Interviewer: The target is a DUF551 domain-containing protein from Bacillota: MSGEMMQFPNNMKQFLDKYSFLDKERIYTNGSLLIPTFRAEQALEHYVPKWNSINNGLPCMELVYESSFNNNYESKNVLIQTKRDEIYSAYCVKTVYKDMKFKEKINWYTHGTGGRKMKVMSKIVAWMPLPELYTGE

The starting nanobody, numbered sequentially along its chain, is: QVQLVESGGGLVQAGGSLRLSCAASGSTVSNDNMGWYRQAPGKERELVAAIYVGIGEIYYADSVKGRFTISRDNAKNTVYLQMNSLKPEDTAVYYCAALNEVRRNEYWGQGTQVTVSS

Designer: Every structure and binding effect discussed here is computed, and none has been measured.

Interviewer: What happens when the binder takes Y to E at position 52, E to D at position 101 and R to A at position 104?

Designer: Together they are predicted to destabilize the complex greatly. Originally, Y52 lies against target F69, Y97 and M100, E101 hydrogen-bonds to target Y97, and R104 forms a salt bridge with target E74. The variant has no reliable placement, and no single mutation can be blamed.

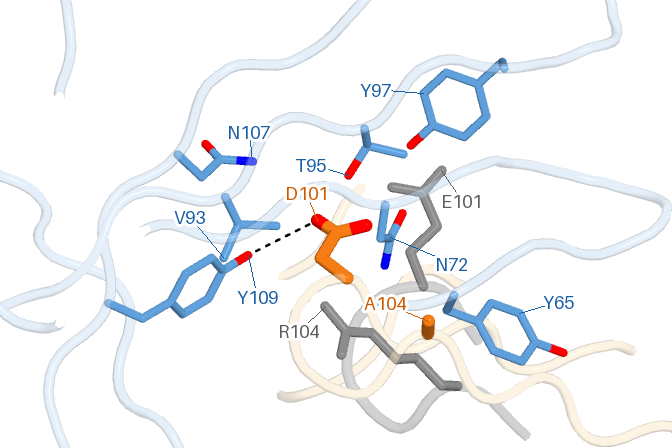
Binder R to A at position 104 and E to D at position 101 near target Y65, N72 and Y97, with old side chains gray, new ones orange and target residues blue. Throughout, dashed lines are the polar contacts of just the one model drawn; the text goes by what most predictions agree on, which may be fewer bonds.

Interviewer: And N to D at position 33, in CDR1?

Designer: That is predicted to stabilize the complex, and it becomes the current lead. Both side chains touch target F69. Elsewhere, binder R104 gains a hydrogen bond to target N72, while binder Y52 loses one to the target's K98 backbone. These contacts don't clearly explain the gain.

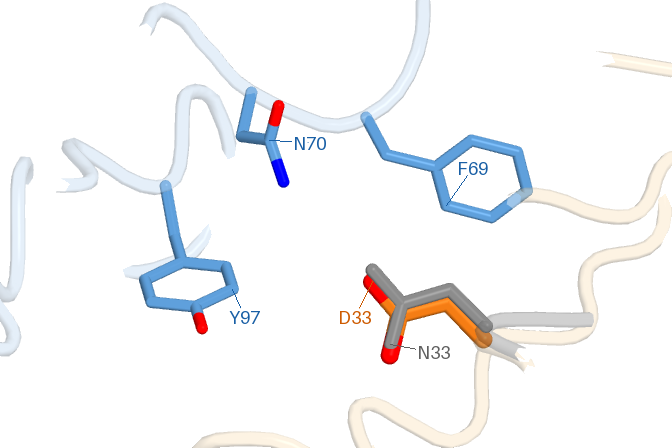
Binder N to D at position 33, with target F69, N70 and Y97.

Interviewer: What about R to S at position 104, in CDR3?

Designer: The prediction is a large destabilization. Serine keeps the contacts with target Y65 but loses those with N72 and the salt bridge to E74. Arginine's reach and positive charge probably both matter.

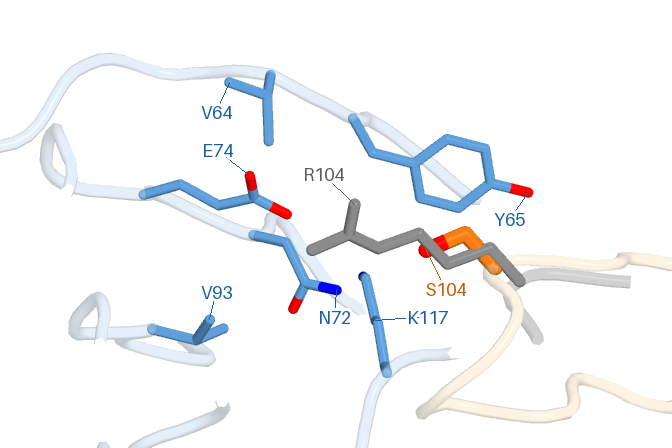
Binder R to S at position 104, with target Y65, N72 and E74.

Interviewer: How does I to R at position 55, in CDR2, fare?

Designer: It is predicted to destabilize the complex severely, leaving the binder's placement uncertain. Isoleucine rests against target Y97, M100 and K105, where a positive charge may suit neither the nonpolar surfaces nor the lysine.

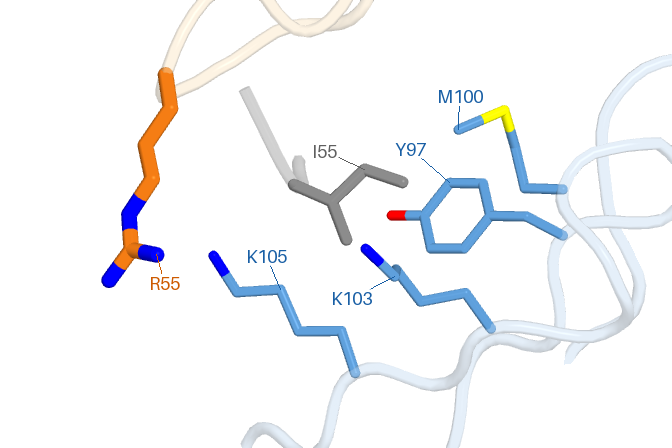
Binder I to R at position 55, laid onto the earlier pose beside target Y97, M100 and K105.

Interviewer: Suppose CDR3 takes L to P at position 99, E to T at position 101 and V to F at position 102?

Designer: A much less stable complex is predicted, with no dependable arrangement. In the current lead, L99 meets target Y65, S67 and F69, while E101 and the V102 backbone hydrogen-bond to target Y97 and K117, respectively. Proline might distort the loop, but this variant doesn't isolate it.

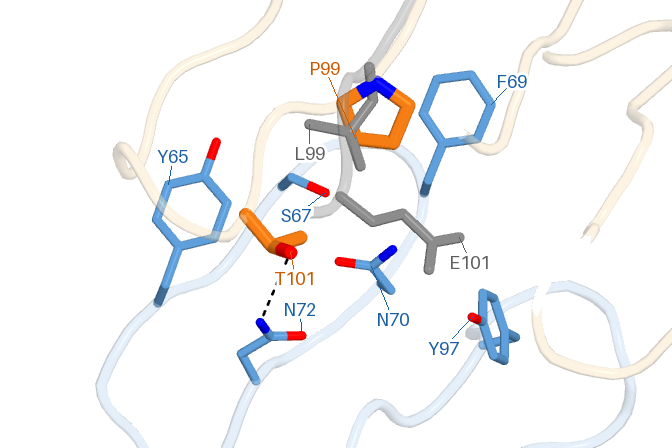
Binder L to P at position 99 and E to T at position 101, with target Y65, F69 and Y97.

Interviewer: And Y to I at position 59, L to F at position 99 and E to N at position 101?

Designer: This set is predicted to destabilize the complex sharply. It replaces the CDR2 ring lying against target D99 and M100, along with CDR3 side chains touching target F69 and Y97. The new geometry is too uncertain to show which change matters.

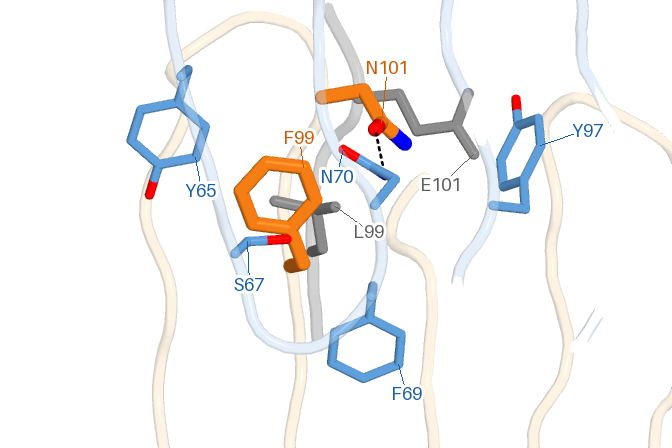
Binder L to F at position 99 and E to N at position 101, with target Y65, F69 and Y97.

Interviewer: What of G to A at position 35, Y to L at position 59 and A to D at position 98?

Designer: Predicted stability falls steeply, and no clear docking emerges. Binder G35 and A98 only graze target F69. Added bulk or charge may fit poorly there, though the change at position 59 could also contribute.

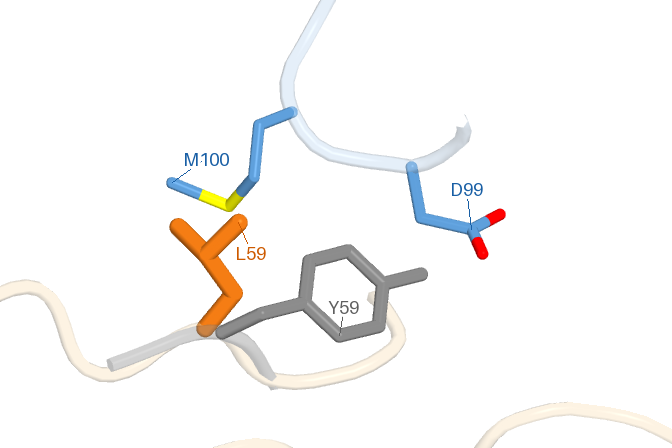
Binder Y to L at position 59, laid onto the earlier pose beside target D99 and M100.

Interviewer: What does D to Y at position 32 do?

Designer: Predicted stability is essentially unchanged, so the current lead stays. Some contacts shift elsewhere, but neither residue at this CDR1 position touches the target consistently.

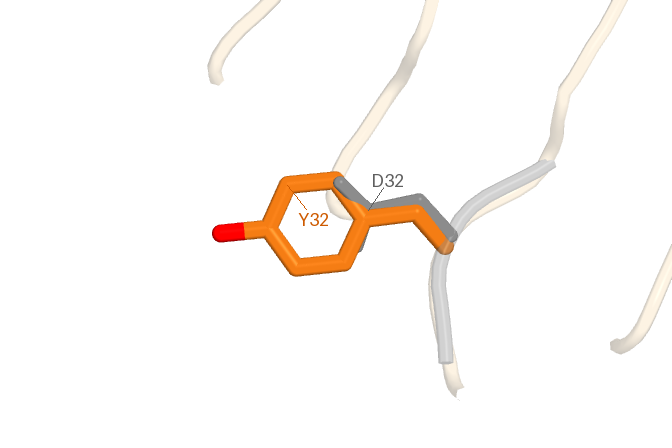
Binder D to Y at position 32, with no target residue close enough to draw.

Interviewer: And E to K at position 106, in CDR3?

Designer: It is predicted to destabilize the complex heavily. Glutamate hydrogen-bonds to both the backbone and side chain of target S68. Lysine's side chain cannot accept hydrogen bonds, which may explain why the variant finds no convincing fit.

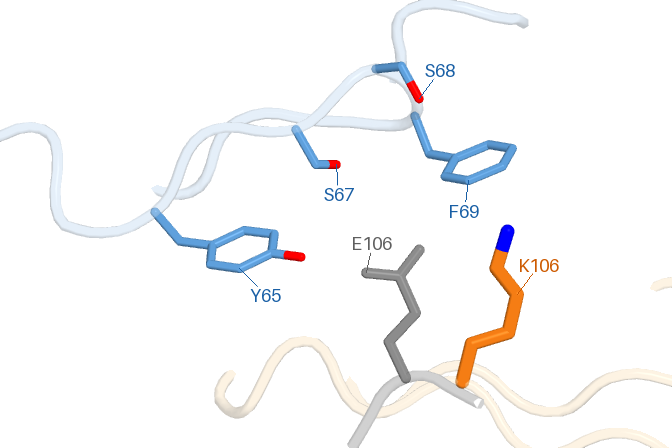
Binder E to K at position 106, with target S67 and S68.

Interviewer: How about Y to N at position 59?

Designer: The predicted effect is neutral, and tyrosine stays. Asparagine still touches target M100 and trades packing against target D99 for a hydrogen bond to its backbone, so the ring seems dispensable.

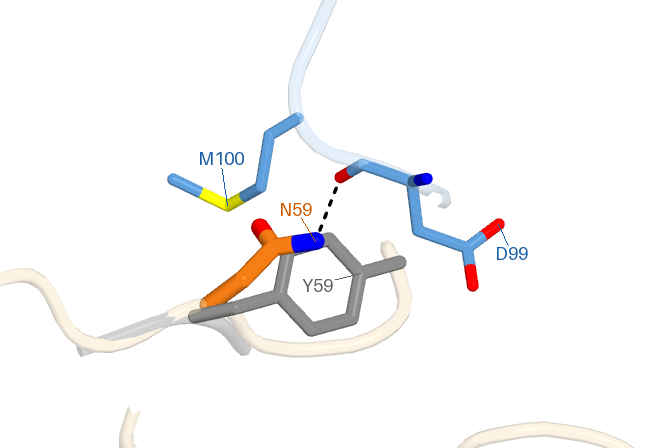
Binder Y to N at position 59, with target D99 and M100.

Interviewer: And G to L at position 54, in CDR2?

Designer: That is predicted to destabilize the complex. Glycine's backbone hydrogen-bonds to target K105, whereas leucine loses that bond and only brushes target Y97 and K105. The loop may need a shape that glycine adopts more easily.

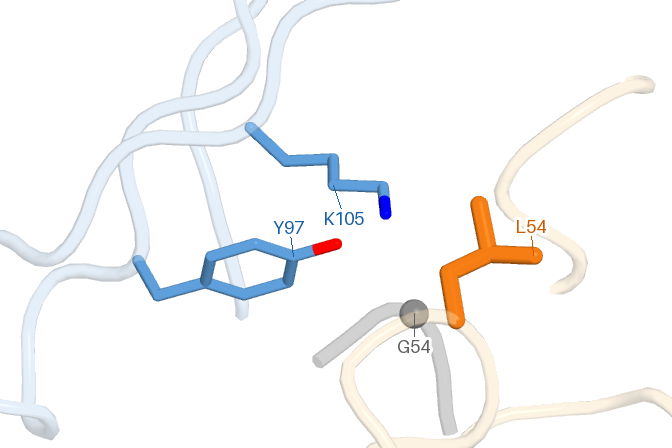
Binder G to L at position 54, with target Y97 and K105.

Interviewer: What does L to P at position 99 do alone?

Designer: By itself it is predicted to destabilize the complex greatly, and the binder cannot be placed reliably. Proline restricts the backbone and removes its amide hydrogen, plausibly disrupting the stretch that faces target Y65, S67 and F69.

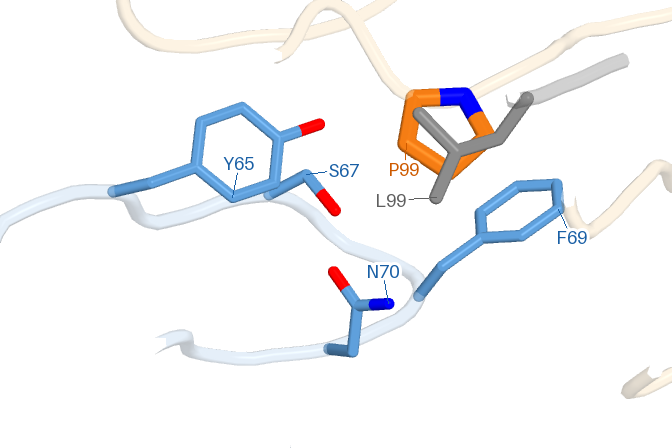
Binder L to P at position 99, with target Y65, S67 and F69.

Interviewer: What about L to N at position 99, E to N at position 101 and V to D at position 102?

Designer: The trio is predicted to stabilize the complex, and joins D33 in the current lead. Binder N99 stays against target Y65 and F69 and adds a hydrogen bond to Y65. N101 leaves target Y97 to touch target Y65 and N72 and hydrogen-bond to N70. D102 replaces a backbone hydrogen bond to target K117 with a salt bridge. Better polar pairing may outweigh the hydrogen bonds binder R104 loses, but no mutation earns the credit alone.

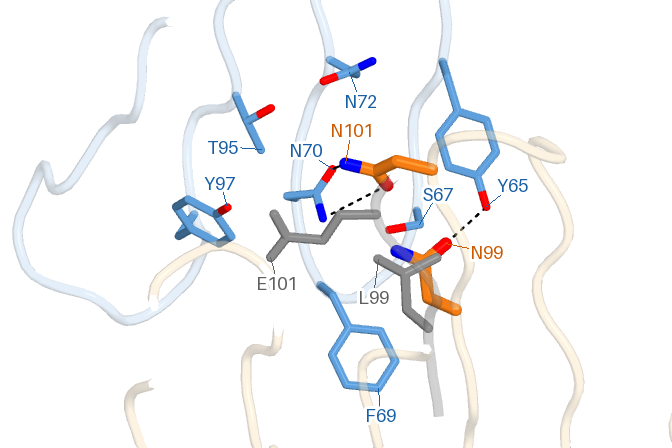
Binder L to N at position 99 and E to N at position 101, with target Y65, F69, N70 and N72.

Interviewer: How does D to Y at position 32 behave in this background?

Designer: Again the predicted stability is about the same, and the mutation is not kept. Neither side chain makes a lasting target contact.

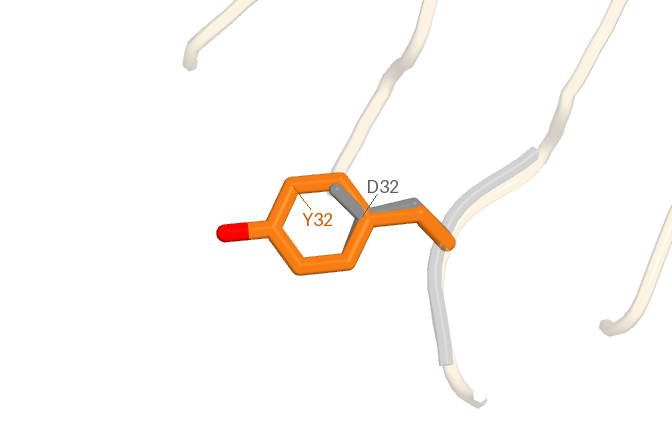
Binder D to Y at position 32, with no target residue near enough to show.

Interviewer: And Y to V at position 52, in CDR2?

Designer: A more stable complex is predicted, so valine enters the current lead. It gives up tyrosine's contact with target F69 and hydrogen bond to the K98 backbone, keeps target Y97 and M100, and gains F102. Binder L47 and A50 now also touch target M100, suggesting that the smaller nonpolar side chain lets this patch settle more snugly.

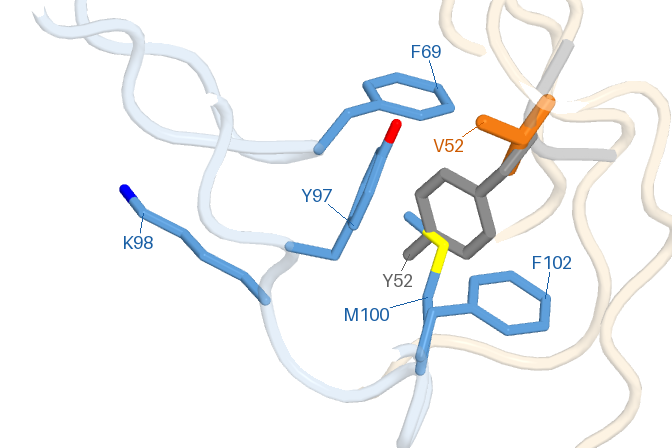
Binder Y to V at position 52, with target F69, Y97, M100 and F102.

Interviewer: What about E to T at position 106?

Designer: That is predicted to destabilize the complex strongly, with no trustworthy binding geometry. Threonine can form hydrogen bonds, but it is uncharged and probably too short to reproduce glutamate's bonds to target S68.

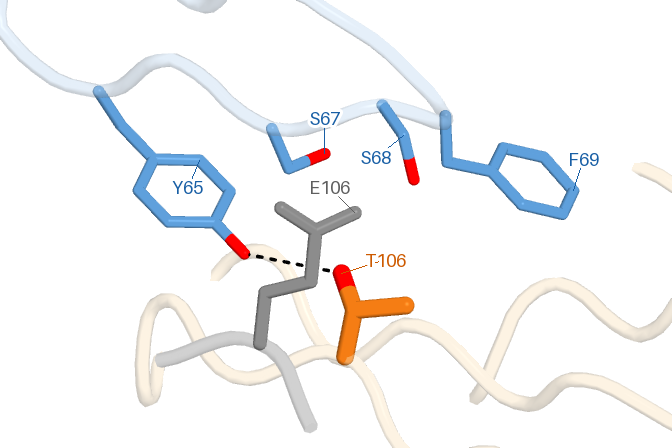
Binder E to T at position 106, with target S67 and S68.

Interviewer: Which design comes out best overall?

Designer: The one carrying D33, V52, N99, N101 and D102, predicted to form a far more stable complex than the starting nanobody, with a confidently modelled interface: QVQLVESGGGLVQAGGSLRLSCAASGSTVSNDDMGWYRQAPGKERELVAAIVVGIGEIYYADSVKGRFTISRDNAKNTVYLQMNSLKPEDTAVYYCAANNNDRRNEYWGQGTQVTVSS

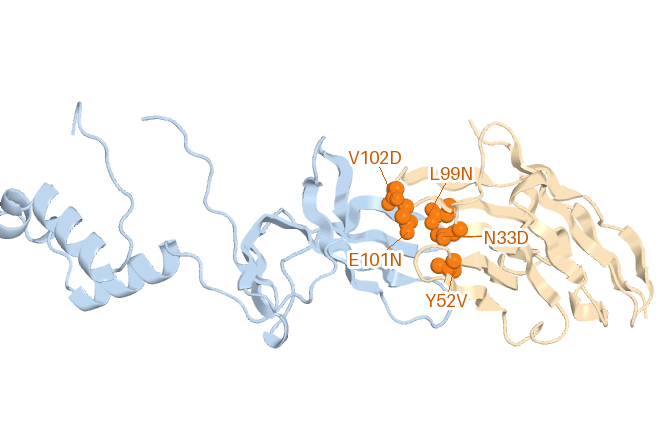
The whole final complex, with the target pale blue, the binder pale orange and side chains that differ from the start as orange spheres.

Interviewer: So what does this target want from a binder?

Designer: The predictions favor long, charged side chains in CDR3: glutamate at 106 to hydrogen-bond with target S68, and arginine at 104 to pair with target E74. As a group, they also favor asparagines at 99 and 101 facing target Y65 and N70, and aspartate at 102 opposite target K117.

In CDR2, they favor compact nonpolar residues at 52 and 55 against the target's Y97, M100 and F102 patch, with glycine at 54. Aspartate is preferred over asparagine at 33, while 32 tolerates tyrosine and 59 tolerates asparagine. They argue against proline at 99, leucine at 54, positive charge at 55 or 106, and short replacements at 104 or 106.